User: The target is a DUF3788 family protein from an unclassified Bacteroides.

Target sequence: MSENVFLSKDVNPTEELIKANLADNYAQLEEIRKFIDDTFGETLEEWKNYGEKIGWLLKKLYKKRNLFFITVCDGYFNVTFVFGDKAVDSIVDSEISPSLKTALMEARKYAEGRGLSIKVEDDIYLPDIKKLLQIKVNN

Starting nanobody, numbered sequentially along the chain: EVQLVESGGGLVQTGGSLRLSCTASGSISKFGSMGWYRQVPGTQYELVAGISSDIETSYEDSVKGRFTISRDNAKNTLYLQMNSLKPEDTGMYYCAGRIFPVFSESWGQGTQVTVSS

Here is the predicted structure of the unmutated complex.
Amino acid sequence: MSENVFLSKDVNPTEELIKANLADNYAQLEEIRKFIDDTFGETLEEWKNYGEKIGWLLKKLYKKRNLFFITVCDGYFNVTFVFGDKAVDSIVDSEISPSLKTALMEARKYAEGRGLSIKVEDDIYLPDIKKLLQIKVNN
Amino acid sequence: EVQLVESGGGLVQTGGSLRLSCTASGSISKFGSMGWYRQVPGTQYELVAGISSDIETSYEDSVKGRFTISRDNAKNTLYLQMNSLKPEDTGMYYCAGRIFPVFSESWGQGTQVTVSS
């Protein structure tokens, strides 16, 4: 079901636990954080538990908007975006990896838009994530 | 797990109205979004109308101005008011909610809407 290492609401996530679980891929998380700080300035991080089946997710907030959610797993993390129609149009017209475009177009549409979840187990998708962040902020 | 049960479907003539209800077994306030979906034979489910926890609404183009979605958190109920119904609106209508972001969905069993010419 969920691969989230932080399922119990009784165990609050800590940076030490994030680093321990992500191992080598903690560097990828730090690169995303640095990009956000360098590009958008002040942002906030907020942990929220969505119940025992989903667990704790890390929310990244910019000007009260949720930029994305992070699910911390064993040795990797998932970055999840929610995009409205204008952002989806921009992504389709962009240089984002074709596999991510396909996943987005096949995603179910909800009131808030479409979800796109990206598994970060190396640096392959980092350029895509940086571009997606810019599209998210601009739309 | 919150269970969703739809009601209010039926047979109606073109131009008529129906009000669909979706009653939850528990609090709907935990859903980041809820919506009504319809399945037209030979197609995937399409979002007909959606409503967020912040009461922002979204409508499929073909129903704008005719359908109104609303939620009553006190009664744990989601509604779809359907006016000026057309034969093209015929289908099985499902209530769904999800805990934000793209995780965990709850779906009802569906209620049939049939619009005769």
């Amino acid at each position: 079901m969920s691969e989230n290492v932080f399922l119990s609401k009784d165990v609050n996530p800590t940076e030490e636990l994030i680093k321990a679980n992500l191992a080598d891929n903690y560097a990828q998380l730090e690169e995303i954080r640095k990009f956000i700080d360098d590009t958008f300035g002040e942002t906030l991080e907020e942990w929220k538990n969505y119940g025992e089946k989903i667990g704790w997710l890390l929310k990244k907030l910019y000007k009260k908007r949720n930029l994305f959610f992070i699910t911390v797993c064993d040795g990797y993390f998932n970055v999840t975006f929610v995009f409205g129609d204008k952002a989806v149009d921009s992504i389709v017209d962009s240089e984002i990896s074709p596999s991510l475009k396909t996943a987005l177009m096949e995603a179910r549409k909800y009131a808030e838009g479409r979800g796109l979840s990206i598994k970060v187990e190396d640096d392959i998708y980092l350029p895509d994530i940086k571009k997606l962040l810019q599209i998210k902020v601009n739309n | 797990e919150v269970q969703l049960v739809e009601s209010g479907g039926g047979l109606v003539q073109t131009g008529g109205s129906l009000r669909l209800s979706c009653t939850a077994s528990g609090s709907i306030s935990k859903f980041g979004s809820m919506g009504w979906y319809r399945q037209v034979p030979g197609t995937q489910y399409e979002l007909v109308a959606g409503i967020s926890s912040d009461i922002e609404t979204s409508y499929e183009d073909s129903v704008k101005g005719r359908f109104t979605i609303s939620r009553d958190n006190a009664k744990n109920t989601l509604y779809l008011q359907m006016n000026s119904l057309k034969p093209e609106d015929t289908g099985m209508y499902y209530c769904a909610g999800r805990i934000f972001p793209v995780f965990s969905e709850s779906w009802g069993q569906g209620t049939q809407v049939t619009v005769s010419s």

Model: All structures and binding effects here are computed predictions, not laboratory measurements.

User: In the binder's CDR3 loop, Pro101 rests against target Val82. Does predicted binding survive Pro101→Val intact?

Model: No, it weakens, and the binder has no reliable placement on the target. Valine is similarly small and nonpolar, so the loss may come from giving up proline's ring, which restrains the backbone. The starting sequence remains the working design.

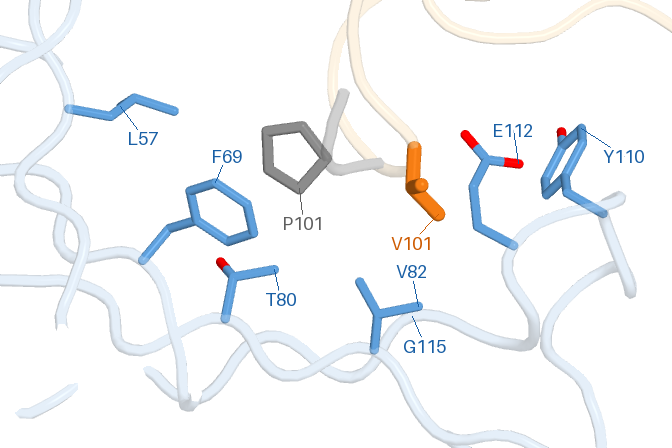
Pro101→Val near target Val82, Tyr110 and Glu112, with the old side chain gray, the new one orange and target residues blue. Dashes in these pictures mark polar contacts in a single prediction; only those that persist from model to model count as bonds in the text.

User: Glu105, also in CDR3, forms a salt bridge with target Arg108 and lies against target Tyr110, hydrogen-bonding to it. Is Glu105→Tyr a good or bad idea for binding?

Model: A bad idea; predicted binding drops, and the pose becomes uncertain. A bulky, neutral ring probably cannot reproduce the carboxylate's polar contacts, so the edit is discarded.

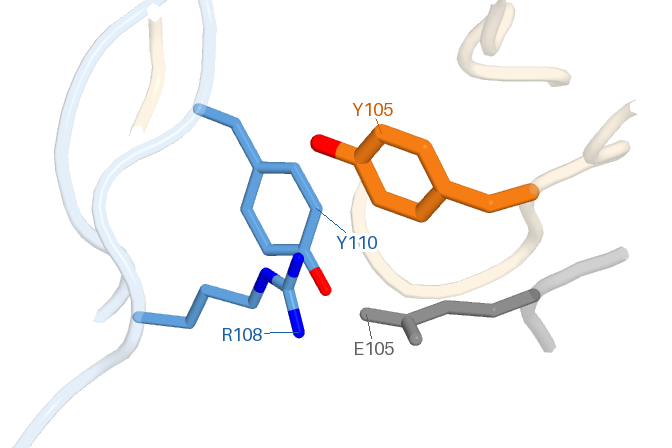
Glu105→Tyr beside target Arg108 and Tyr110.

User: Take those two binder residues together, the proline by target Val82 and the glutamate by target Arg108 and Tyr110. Would swapping the working design for Pro101→Leu + Glu105→Lys improve our hit?

Model: No, it is a predicted setback, with no trustworthy pose. The loop loses its proline, and a positive charge may now face the target's arginine. Either could be responsible, and neither is kept.

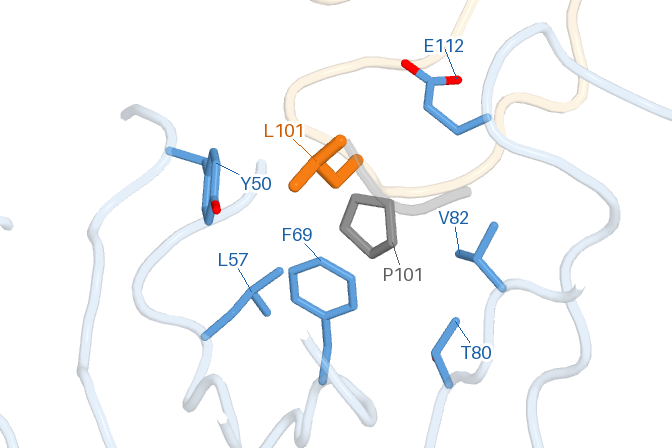
Pro101→Leu with target Tyr50, Leu57, Phe69 and Val82.

User: Arg98, near the start of CDR3, leans on target Tyr110. Tell me whether Arg98→Val leaves binding better or worse.

Model: Better, as modelled, and Val98 enters the working design. It keeps the Tyr110 contact while its neighbours rearrange. Binder Phe100 moves from target Phe69 to Tyr110, Pro101 reaches target Tyr50, and Ser33 in CDR1 gains a hydrogen bond to the backbone of target Ala111. Binder Ile99 and Val102 lose target Ile54 and Gly115, respectively. A compact nonpolar side chain probably fits beside the tyrosine more easily than a long, charged one.

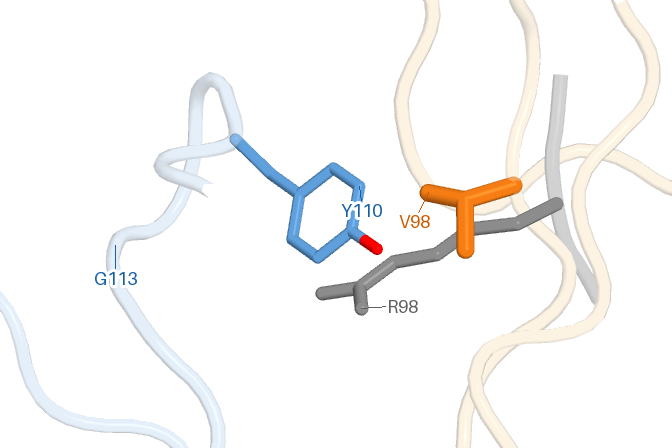
Arg98→Val beside target Tyr110 and Gly113.

User: In this working design, Ser104 of CDR3 has no consistent contact with the target. What's Ser104→Val likely to do to binding?

Model: Likely nothing. Valine makes no lasting contact either, so the extra nonpolar surface appears to go unused. The working design keeps its serine.

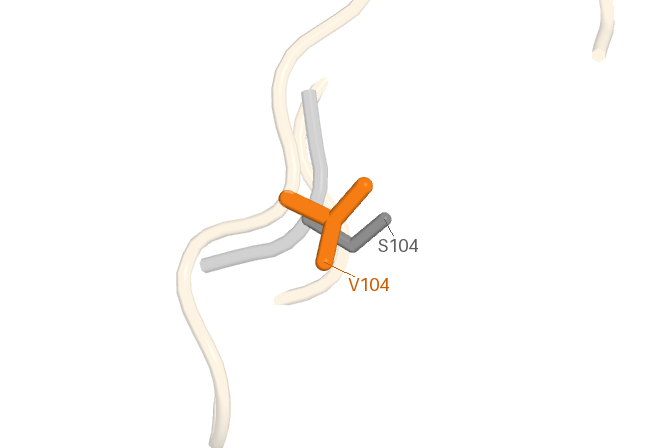
Ser104→Val, with no target residue near enough to draw.

User: Binder Pro101 now touches target Tyr50, Leu57 and Phe69, while Glu105 still bonds with and lies against target Arg108 and Tyr110. Would Pro101→Val + Glu105→Trp compromise the binder's hold?

Model: Yes, predicted binding is weaker, and no convincing complex emerges. Losing the proline's restraint or the glutamate's polar contacts could explain it, though this design cannot separate the two. Both edits are dropped.

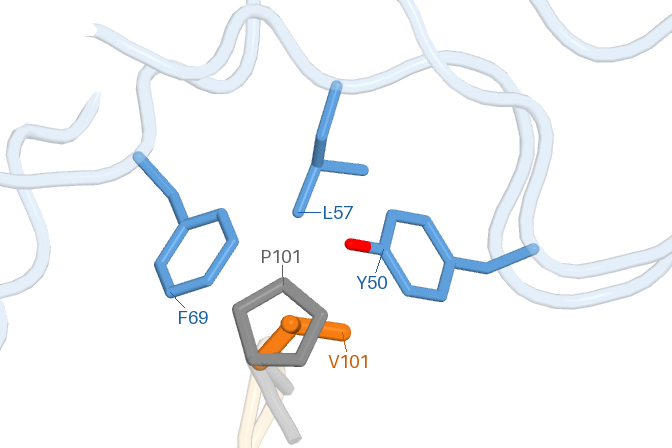
Pro101→Val near target Tyr50, Leu57 and Phe69.

User: In CDR3, Phe100 contacts target Tyr110 and Glu112, and Phe103 contacts target Thr80, Val82, Tyr110 and Gly115. Does binding survive Phe100→Ile + Phe103→Ile intact?

Model: Yes, and the predicted improvement is large, so both join Val98 in the working design. The pose shifts, putting Ile100 against target Tyr50 and Phe69, and Ile103 against target Ile54, Leu57 and Thr80. Binder Ile99 gains target Tyr50, and Pro101 gains target Val82 and Tyr110. Meanwhile, binder Tyr37 and Leu47 lose target Lys109, and Ser33 loses its bond to target Ala111.

The smaller, branched side chains may let the loop settle more snugly onto the target's largely hydrophobic strands. Because the edits come together, neither can be credited alone.

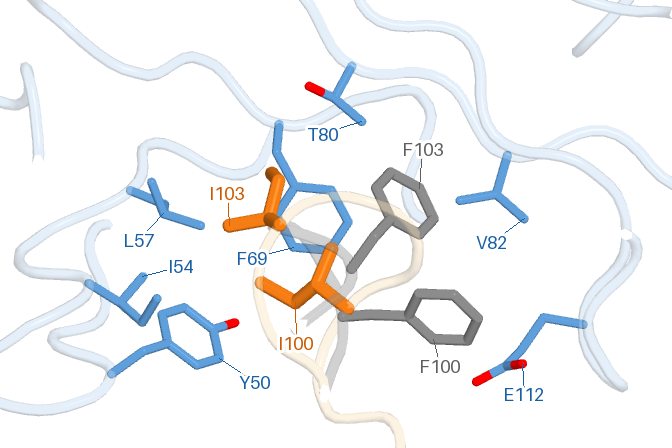
Phe100→Ile + Phe103→Ile among target Tyr50, Ile54, Leu57, Phe69 and Thr80.

User: Over in CDR2, Ser58 makes no regular contact with the target. Ser58→Asn: good idea or bad?

Model: Neither, really. Predicted binding holds steady. Asn58 just grazes target Ala111, and binder Leu47 loses target Tyr110. The position seems too peripheral for this small polar change to matter, and the edit is left out.

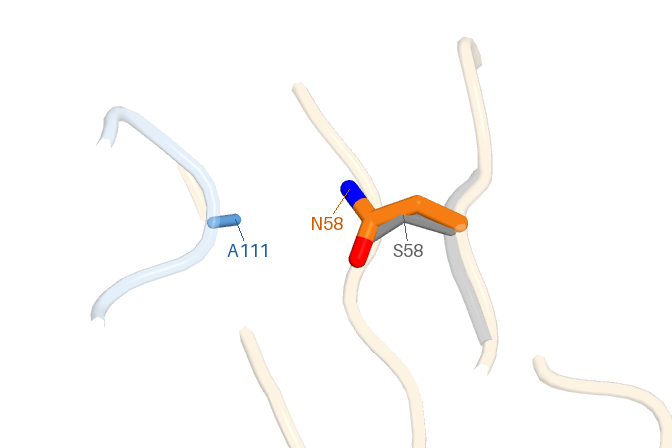
Ser58→Asn near target Ala111.

User: Binder Val98 sits against target Tyr110. Would trading the working design for the Val98→Gln variant be an improvement?

Model: No, the prediction is a setback, so valine stays. Gln98 still touches Tyr110. Elsewhere, binder Gln44 gains a hydrogen bond to the backbone of target Glu106 and Val102 reaches target Thr80, while Ile103 loses target Ile54. Those changes don't clearly explain the decline, but a longer polar side chain may suit this spot poorly, as arginine seems to.

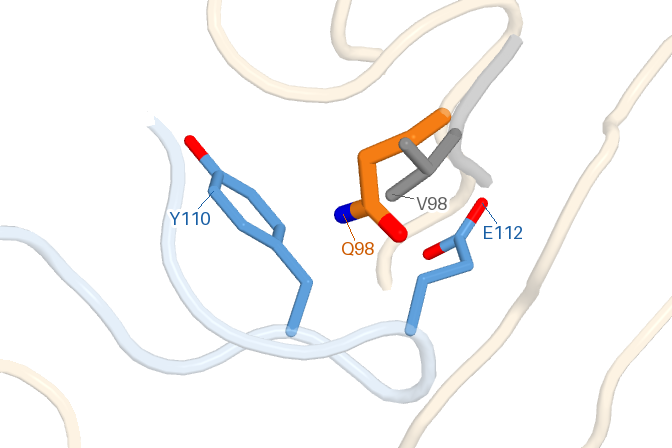
Val98→Gln beside target Tyr110 and Glu112.

User: Alongside Val98 on target Tyr110, binder Pro101 now contacts target Val82, Tyr110 and Glu112. Does Val98→Lys + Pro101→Ala leave binding better or worse?

Model: Much worse in the prediction, with no dependable binding position. Lysine brings back a long, charged side chain, while alanine frees the backbone and offers less surface. Both plausibly contribute, and the pair is rejected.

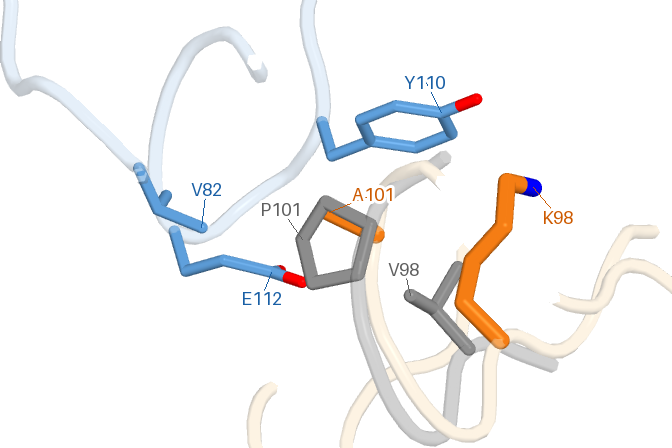
Val98→Lys + Pro101→Ala with target Val82, Tyr110 and Glu112.

User: With the proline nestled among those same three target residues, what's Pro101→His alone likely to do?

Model: Likely diminish binding, so proline stays. His101 keeps all three contacts and adds a hydrogen bond to target Glu112, but the loop rearranges. Binder Val102 loses its backbone hydrogen bond to target Tyr110, Ile99 trades target Tyr50 for Ile54, and Ile103 loses Ile54. Binder Ile100 and Val102 pick up target Leu57 and Leu116, respectively. As with valine here, the cost may lie in losing the loop shape that proline supports.

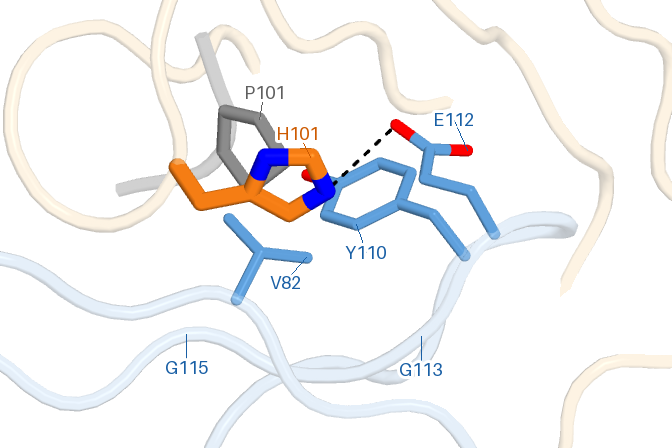
Pro101→His among target Val82, Tyr110, Glu112 and Gly115.

User: In the working design with Ile100 and Ile103, binder Ser104 touches target Ile54. Would Ser104→Val compromise the hold in this setting?

Model: Unlikely; the hold is predicted to tighten, and Val104 is carried forward. It lies against target Tyr50. The gain comes despite binder Ile103 losing target Ile54, Leu47 losing target Tyr110, and Glu105 losing its salt bridge to target Arg108.

The same edit makes no predicted difference before the isoleucines arrive. The shifted pose probably brings this position close enough to the hydrophobic patch for valine to be useful.

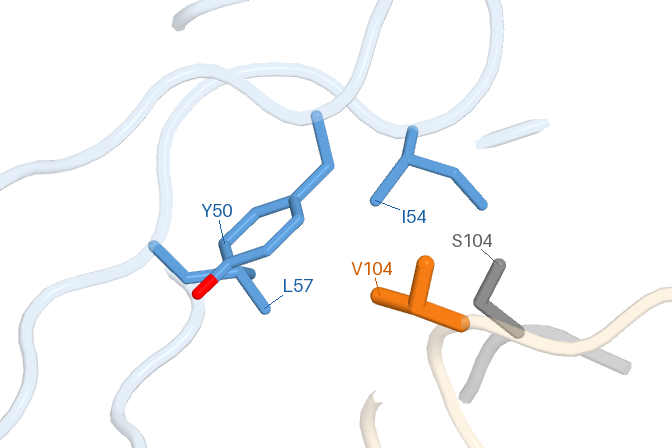
Ser104→Val near target Tyr50, Ile54 and Leu57.

User: Val102 in CDR3 touches target Tyr110 and Gly115, and its backbone hydrogen-bonds to Tyr110. Does binding survive Val102→Thr?

Model: Yes, it is predicted to stay intact, without improving. Thr102 loses Gly115 but keeps both interactions with Tyr110. Threonine has nearly valine's shape, and the hydrogen bond uses the backbone, which probably explains the tolerance. The working design retains valine.

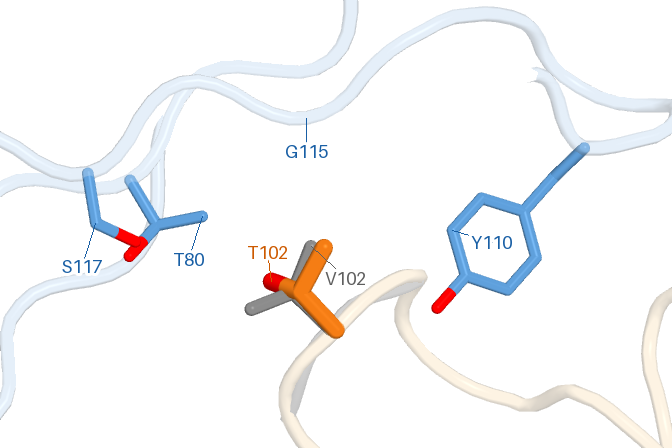
Val102→Thr with target Thr80, Tyr110, Gly115 and Ser117.

User: Gly32 in CDR1 only brushes target Glu112, and binder Val102 still meets target Tyr110 and Gly115. Is Gly32→His + Val102→Thr a good idea or a bad one?

Model: Neither; computed binding is about level. His32 rests against target Glu112 and hydrogen-bonds to it, and binder Val98 also reaches that residue. Thr102 again keeps Tyr110 and loses Gly115. Since the threonine alone is neutral, the histidine seems to add little, perhaps because its bond merely replaces one to water. Neither edit is adopted.

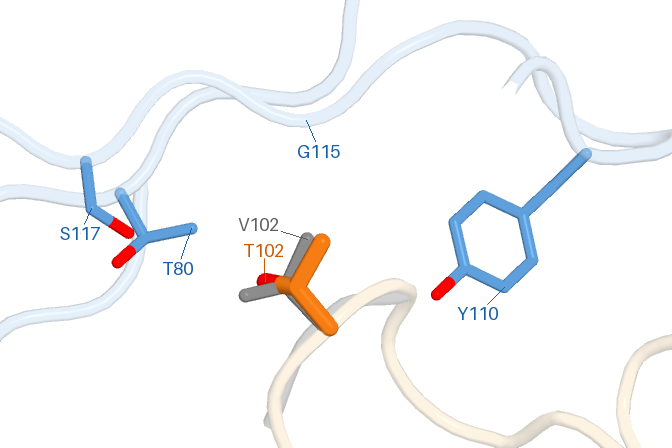
Val102→Thr near target Thr80, Tyr110 and Gly115.

User: Back at binder Val98, which rests on target Tyr110, would switching to Val98→Tyr improve our hit?

Model: No, it is a large predicted setback. The binder adopts a different pose, with Tyr98 away from Tyr110 and only skimming target Ile54. The ring is probably too bulky for the space valine fills, so the edit is discarded.

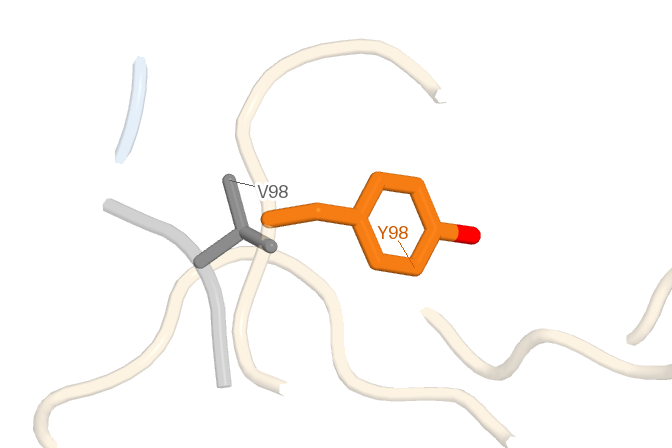
Val98→Tyr with the old binder laid onto the new pose and no target residue close enough to draw.

User: For that same valine against target Tyr110, tell me whether Val98→Pro makes binding better or worse.

Model: Far worse, as computed, and the binder finds no well-defined position. Proline is compact and nonpolar, but it lacks a backbone NH and restricts backbone angles, which may distort the base of CDR3. Valine stays.

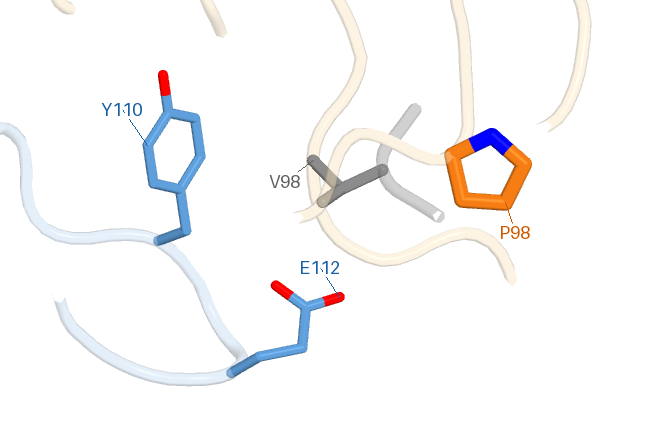
Val98→Pro beside target Tyr110 and Glu112.

User: Neither Glu56 nor Ser58 in CDR2 keeps up any contact with the target. What's Glu56→Ser + Ser58→Asn likely to do to binding?

Model: Likely nothing. Ser56 stays clear of the target, and Asn58 again makes only glancing contact with target Ala111. Both seem to lie outside the core of the interface, and the working design is unchanged.

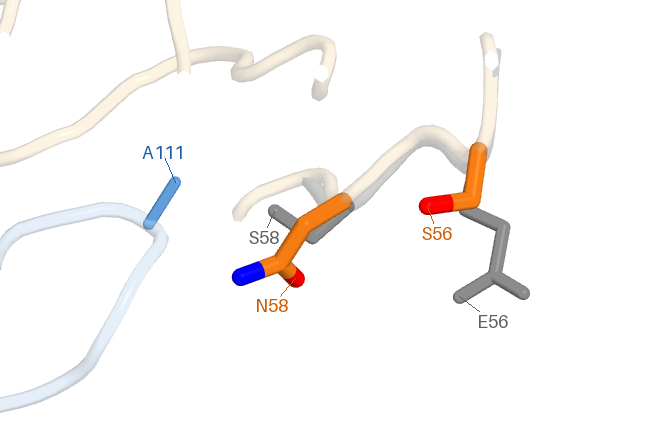
Glu56→Ser + Ser58→Asn near target Ala111.

User: Which design is best overall, and what does this target want from a binder?

Model: The best carries Arg98→Val + Phe100→Ile + Phe103→Ile + Ser104→Val. Its predicted binding is far better than the starting nanobody's, and its interface is modelled with confidence.

Final sequence: EVQLVESGGGLVQTGGSLRLSCTASGSISKFGSMGWYRQVPGTQYELVAGISSDIETSYEDSVKGRFTISRDNAKNTLYLQMNSLKPEDTGMYYCAGVIIPVIVESWGQGTQVTVSS

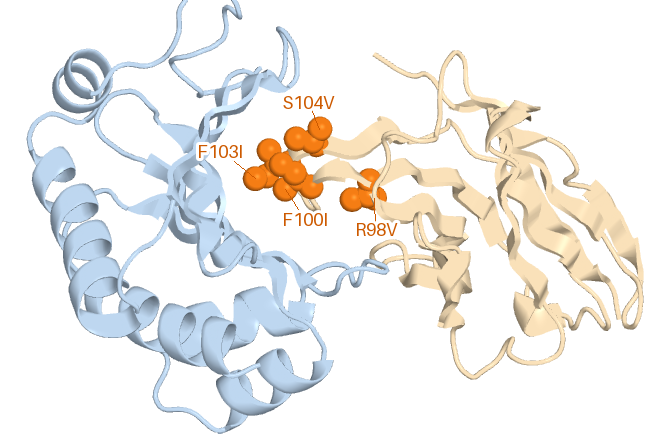
The whole final complex, with the target pale blue, the binder pale orange and side chains that differ from the start shown as orange spheres.

The predictions favor a CDR3 rich in branched, nonpolar side chains. Binder Ile99, Ile100 and Val104 gather around target Tyr50, with Ile100 also meeting target Phe69 and Ile103 covering target Leu57 and Thr80. The isoleucines at 100 and 103 are favored as a pair over phenylalanines, and valine at 104 helps only with that pair in place.

Target Tyr110 is the other hub, touched by binder Val98, Pro101, Val102 and Glu105. The predictions favor valine at 98, proline at 101, and valine or threonine at 102. They also favor glutamate at 105, which keeps its hydrogen bond to Tyr110 even without the salt bridge. Around this core, binder Tyr37 and Trp107 rest on target Arg108, Leu47 touches target Ala111, Ser33 hydrogen-bonds to target Glu112, and Glu1 pairs with target Lys53.

Edits to binder positions 32, 56 and 58 bring no predicted gain. The predictions favor avoiding long, aromatic or proline residues at 98, and leaving Pro101 and Glu105 in place, since every design that replaces either is expected to bind less well.